A methionine lies among glutamates on a helix of the target, a phage portal protein from Lactobacillus gallinarum (or possibly one domain of it). Its greasy side chain is central to an otherwise highly charged site, across which a 67-residue minibinder lays two helices. All structures and outcomes here come from a prediction model, and real binding may differ.

Target sequence: MAEDISAFLKKNVEDVIKVKEVNIKRFNKPFKIKSLTEDEVTNLRKIATVKTVNRRTGQTTTSTDDDRFSSLIVAKSVVYPDLDNAELQTDYGTPGDPEKLLGKMLRPGEYNKLAEAVMEASDLGESTDDLVEKTKN

Starting binder: DDDDEDRELRRQSYINHIEFFRRAIAELTELLASGKAGGEIRAKAERKLRRAIEFAEMYERMLARSQ

The predicted pose of the binder on its target:
Amino acid sequence: MAEDISAFLKKNVEDVIKVKEVNIKRFNKPFKIKSLTEDEVTNLRKIATVKTVNRRTGQTTTSTDDDRFSSLIVAKSVVYPDLDNAELQTDYGTPGDPEKLLGKMLRPGEYNKLAEAVMEASDLGESTDDLVEKTKN
Amino acid sequence: DDDDEDRELRRQSYINHIEFFRRAIAELTELLASGKAGGEIRAKAERKLRRAIEFAEMYERMLARSQ
């Protein structure tokens, strides 16, 4: 069996890592973002999930912290610059916190531009537009 | 002031995301209803639809809280 059998597996043939460039004028190099897999998004939702106990009733509820969930998605999607780089984090005063790093690096409008691009790229693998186009005659 | 501008930029971003995902929902719903997508394409469309609904609902909640 040749190693090339893996090249014909559906995931490898259709495994297009969608890396997009997002130009933010203040920076001489573009940000690069990737789409997240369904498993990655699910895992980030779990990280952003909060358990709350009502002290009066003892009842437990869980809910997703939407602001944190969206921030985690944006931070996880950025592949360049490397938000886990310790020198970069230290320079912006946010050691160990890639979410805060983005907020310190970017002005609100710039962050919104990046976040919108990330959410649009969050289609798993093939974009919605591409998928629709494949079914047209 | 600047704080008000930042709040409005965030609200506009939420609105933009809601519009984006609602458009995706409409397109995927139409695709699935058409019967033209089968097999793996249909499975992908169903997964994308579920995720688009989740994100649209998330941004709707964020917008509602951002009064």

The binder's first helix passes over this methionine, M119, and runs from P108 to T135 of the target. Its second helix crosses the target's V41, F69 and I73 and ends beside D66 and D67. Each step makes one swap in the parent, the best design up to that point, and is judged against it.

## Step 1: F21S

F21, on the binder's first helix, rests against the target's M119 and is swapped for serine. Predicted affinity increases, and S21 is carried forward. The serine only grazes M119, but the binder's F20 now reaches the target's M119 and L124, and its H17 reaches A115. Removing a bulky ring probably lets these neighbours settle closer to the surface.

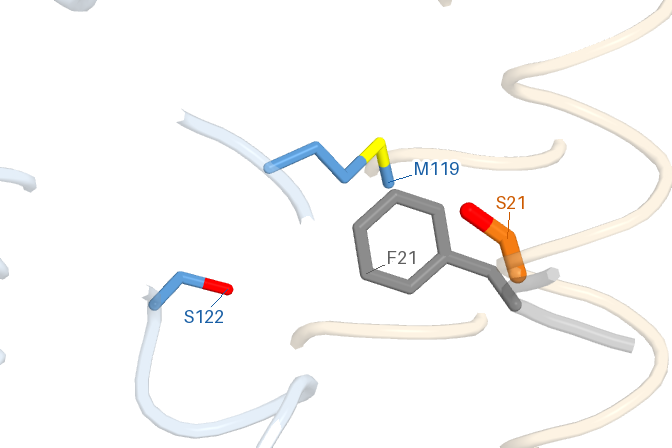
F21S beside the target's M119 and S122, with the old side chain in gray, the new one in orange and target residues in blue. Each close-up shows one of several predicted models, with close polar atoms joined by dashes; the text follows the consensus of the predictions, so the two can differ.

## Step 2: R65K

Near the end of the binder's second helix, R65 forms salt bridges with the target's D66 and D67. With lysine in its place, the modelled interaction gets weaker, so arginine stays. K65 pairs with D67 but loses D66. The charge is unchanged, which suggests that arginine's broad guanidinium group spans adjacent carboxylates better than lysine's compact amine.

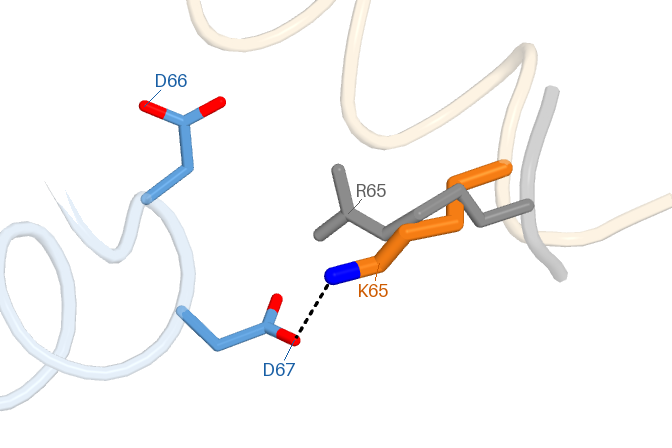
R65K with the target's D66 and D67.

## Step 3: Y59H

Histidine replaces Y59, a second-helix residue in light contact with the target's S70. The variant is a much poorer predicted binder and is dropped. H59 just brushes the target's M119, while the binder's first helix loses contacts with A115, E116 and E120. The longer tyrosine may help hold both helices in position, despite making little direct contact.

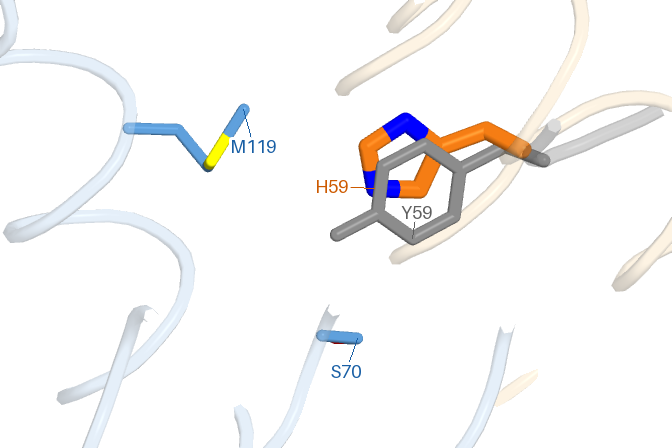
Y59H with the target's S70 and M119.

## Step 4: S13E

S13 sits on the binder's first helix against the target's N112, and here becomes glutamate. This design underperforms badly in silico and is set aside. The model cannot place it on the target with confidence, so there are no reliable contacts to interpret. A long acidic side chain could be both crowded here and repelled by the target's nearby E116.

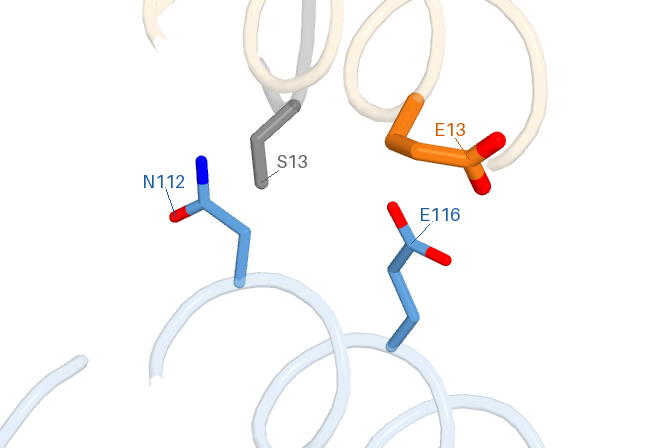
S13E with the target's N112 and E116.

## Step 5: H17L

The binder's H17 lies against A115, E116 and M119 on the target helix. Swapping it for leucine gives a design predicted to bind more weakly, and the parent stands. L17 keeps E116 and M119 but loses A115, and on the second helix A52 parts from the target's L124. Leucine is chemically suited to these small or greasy partners, so the difficulty may be its shape.

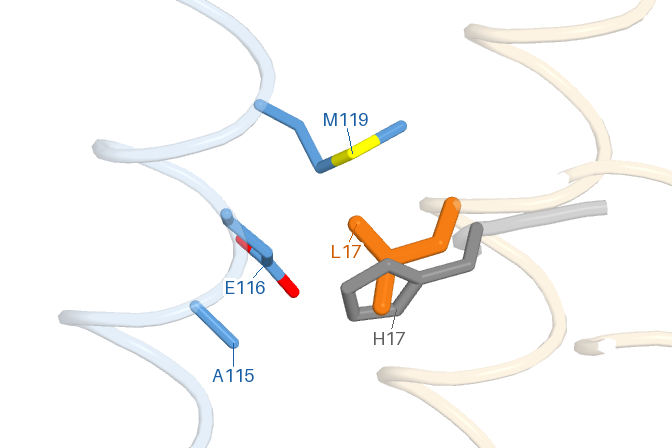
H17L with the target's A115, E116 and M119.

## Step 6: S13A

Alanine now takes the place of the binder's S13, next to the target's N112. Predicted affinity decreases sharply, and serine is retained. A13 still touches N112, although the binder's A52 loses the target's L124. Since the swap removes only a hydroxyl, that group probably matters. Together with S13E, this points to a position that needs a small side chain able to donate a hydrogen bond.

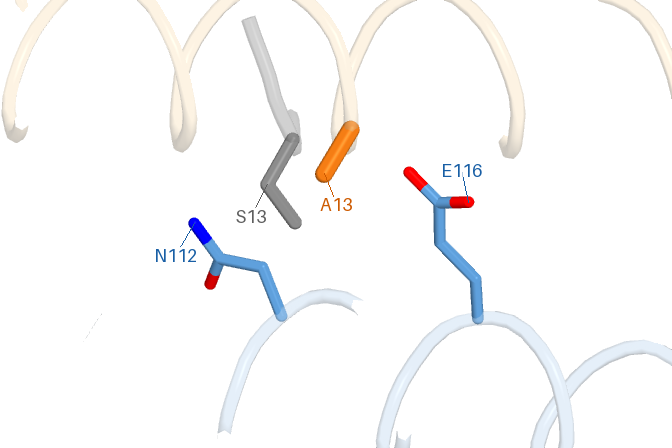
S13A with the target's N112 and E116.

## Step 7: R65G

Glycine replaces the binder's R65, the partner of the target's D66 and D67. The modelled interaction gets much weaker, and the swap is discarded. No dependable binding arrangement emerges. Glycine cannot form the salt bridges and may also fray the helix end. The order of arginine, then lysine, then glycine is consistent with a need to engage both aspartates.

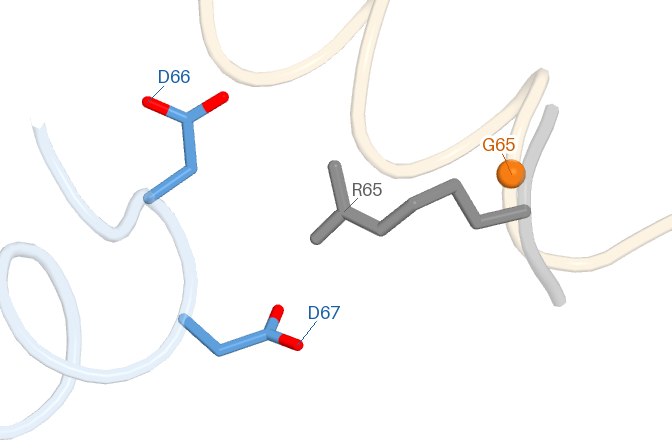
R65G with the target's D66 and D67.

## Step 8: F20L

F20, on the binder's first helix, covers the target's M119, E120, L124 and G125. Its leucine variant is predicted to bind far more weakly and goes no further. L20 holds on to M119 and E120 but falls short of L124 and G125, and the binder's A52 also loses L124. The broad aromatic ring seems necessary to reach from the target helix to the adjoining loop.

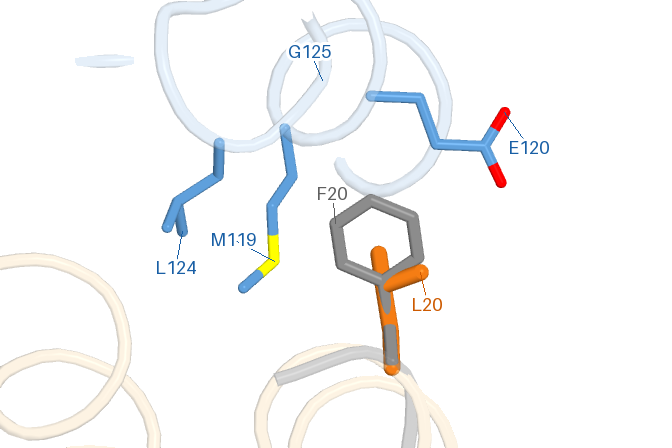
F20L with the target's M119, E120, L124 and G125.

## Step 9: Y59F

This swap removes the hydroxyl from the binder's Y59, which skims the target's S70. The result underperforms the parent in silico by a wide margin, so tyrosine remains. F59 leans on the target's M119, while the binder's H17 loses A115 and its A52 loses L124. Neither phenylalanine nor histidine can place a polar group where tyrosine does, suggesting that the hydroxyl near S70 helps set the binder's position.

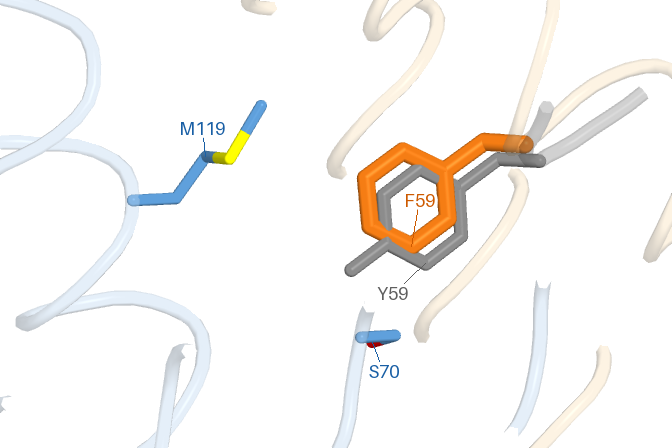
Y59F with the target's S70 and M119.

## Step 10: H17I

The binder's H17, in contact with the target's A115, E116 and M119, is exchanged for isoleucine. The variant is a better predicted binder and becomes the parent. I17 keeps all these partners, including the A115 that leucine lost. At the start of the helix, the binder's D3 and D6 gain salt bridges with the target's R107, though L9 loses a backbone hydrogen bond to N112, and F20 and A52 lose L124. Hydrophobicity alone cannot explain the outcome, given H17L. Isoleucine branches closer to the backbone and may fit this surface more snugly.

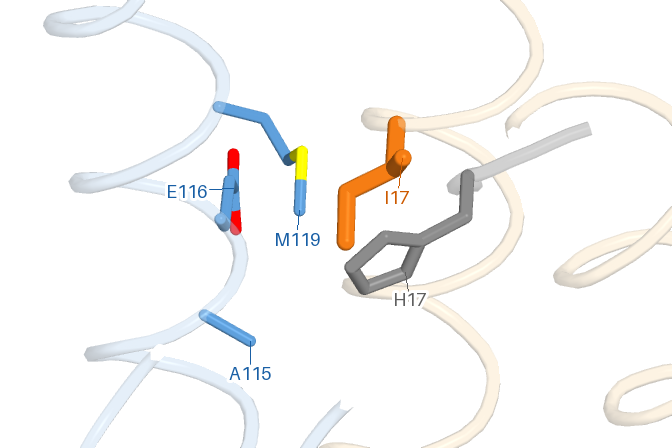
H17I with the target's A115, E116 and M119.

## Step 11: A45L

A45, on the binder's second helix, makes only glancing contact with the target's L131. Enlarging it to leucine leaves predicted affinity essentially unchanged, and the parent is kept. L45 lies against the target's T128 and L131, and the binder's K44 is no longer close to the like-charged K134. These changes look favourable, and the contacts do not explain why they bring no gain.

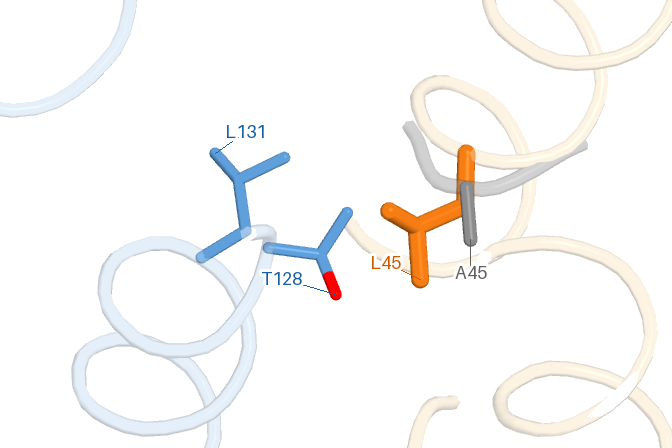
A45L with the target's T128 and L131.

## Step 12: N16A

On the binder's first helix, N16 touches the target's E116 and hydrogen-bonds to it. Cutting it back to alanine yields a poorer predicted binder, which is not kept. A16 still touches E116 but cannot form the hydrogen bond, and the binder's M62 loses the target's D67. The likely cost is that the E116 carboxylate is left without the amide as a partner.

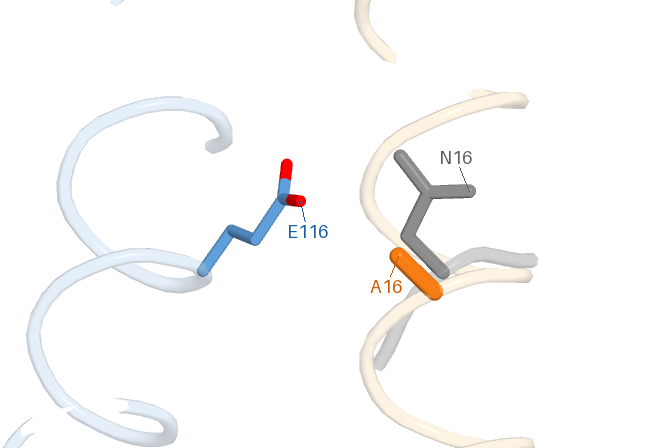
N16A with the target's E116.

## Step 13: E27K

E27, further along the binder's first helix, rests on the target's T128 and lies close to the likewise negative D129. A swap to lysine reverses its charge. The new design outperforms the parent in silico and takes its place. K27 forms a salt bridge with D129, and the binder's F20 regains the target's L124, although Y14 loses a hydrogen bond to N112 and M62 loses D67. Turning a repulsion into an attraction is the most plausible source of the gain.

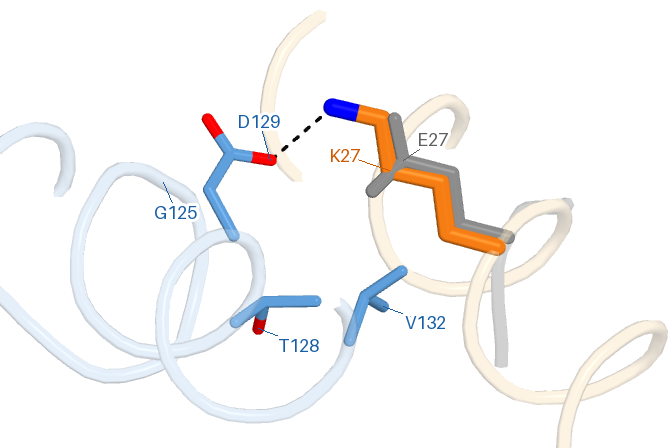
E27K with the target's G125, T128, D129 and V132.

## Step 14: E54V

The binder's E54, on the second helix, lies along the target's R45 and forms a salt bridge with it. When valine replaces it, predicted affinity decreases steeply, so glutamate stays. V54 touches the target's F69 instead, and the distant D6 and L9 of the binder lose contacts around R107 and G109. Without the glutamate, the target's R45 probably faces the binder's positive R51 with little to offset the repulsion. Valine's low helix propensity may add to the cost.

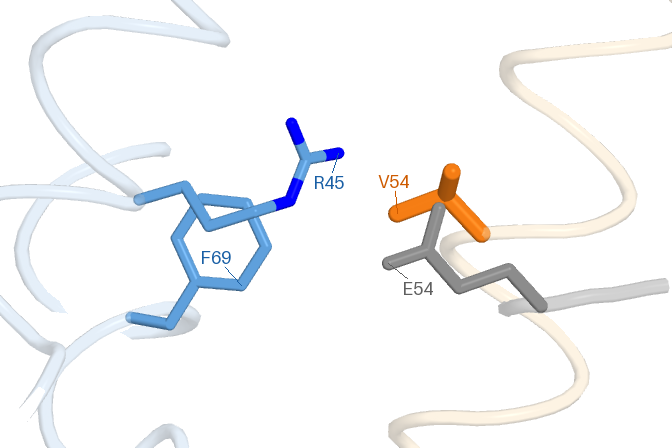
E54V with the target's R45 and F69.

## Step 15: K48N

K48, on the binder's second helix, forms a salt bridge with the target's D123, hydrogen-bonds to S127 and lies against L131. Asparagine is tried in its place. The variant is predicted to bind more weakly and is dropped. N48 touches D123 and hydrogen-bonds to T128, but the salt bridge and the S127 and L131 contacts are gone, as is the hydrogen bond from the binder's R51 to the target's T42. A short, neutral amide apparently cannot replace lysine's combination of reach and charge.

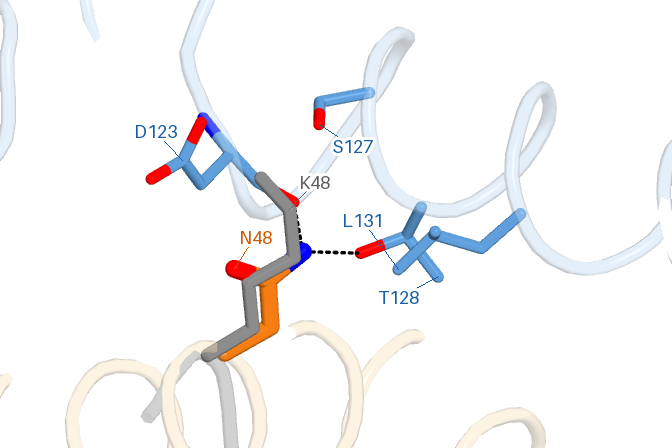
K48N with the target's D123, S127, T128 and L131.

## Step 16: L31F

Phenylalanine replaces L31, which meets the target's T135 at the far end of the binder's first helix. The modelled interaction is about as strong as before, and the parent is retained. F31 reaches the target's V132 as well as T135, but the binder's F20 loses M119. A gain at the rim may be offset by a loss at the centre.

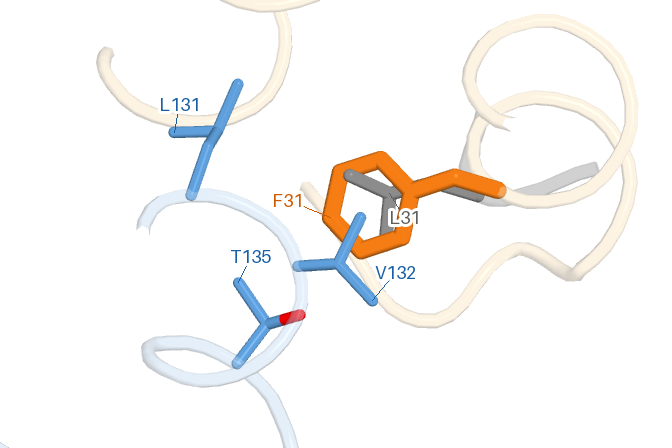
L31F with the target's L131, V132 and T135.

## What the target wants

The best design is the one from step 13, which carries F21S, H17I and E27K. It is predicted to bind far more tightly than the starting binder, with a confidently modelled interface.

Final binder: DDDDEDRELRRQSYINIIEFSRRAIAKLTELLASGKAGGEIRAKAERKLRRAIEFAEMYERMLARSQ

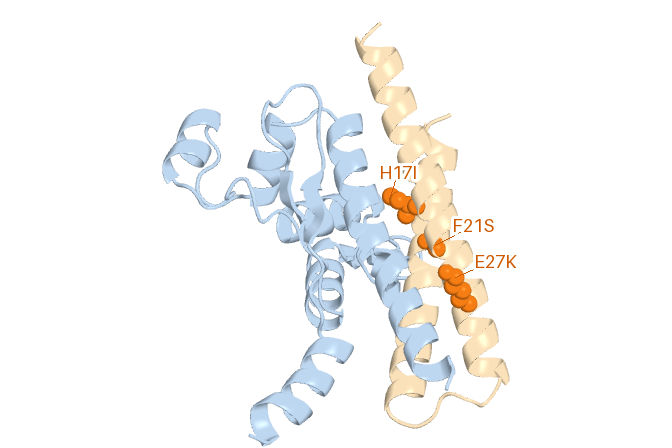
The final complex, with the target in pale blue, the binder in pale orange and side chains that differ from the start as orange spheres.

The predictions favour a closely fitted hydrophobic centre around the target's M119 and L124. On the binder, this means isoleucine at 17, an aromatic ring at 20 and a small residue at 21. The binder's F55 and M58, which were not varied, extend this surface toward the target's F69.

Around that centre, the model prefers specific polar groups. In the final complex, the binder's S13 hydrogen-bonds to the target's E116 and the backbone of N112, N16 to E116, and Y59 to S70. It also favours complementary charges: the binder's K27 for the target's D129, K48 for D123, E54 for R45, and R65 for D66 and D67.

On these predictions, a binder should avoid acids at 13 and 27, leucine at 17 or 20, and a bulky ring at 21. It should keep the hydroxyls at 13 and 59, the amide at 16 and the side chains that form the salt bridges. Extra hydrophobic bulk at binder positions 31 and 45 is tolerated but brings no predicted benefit.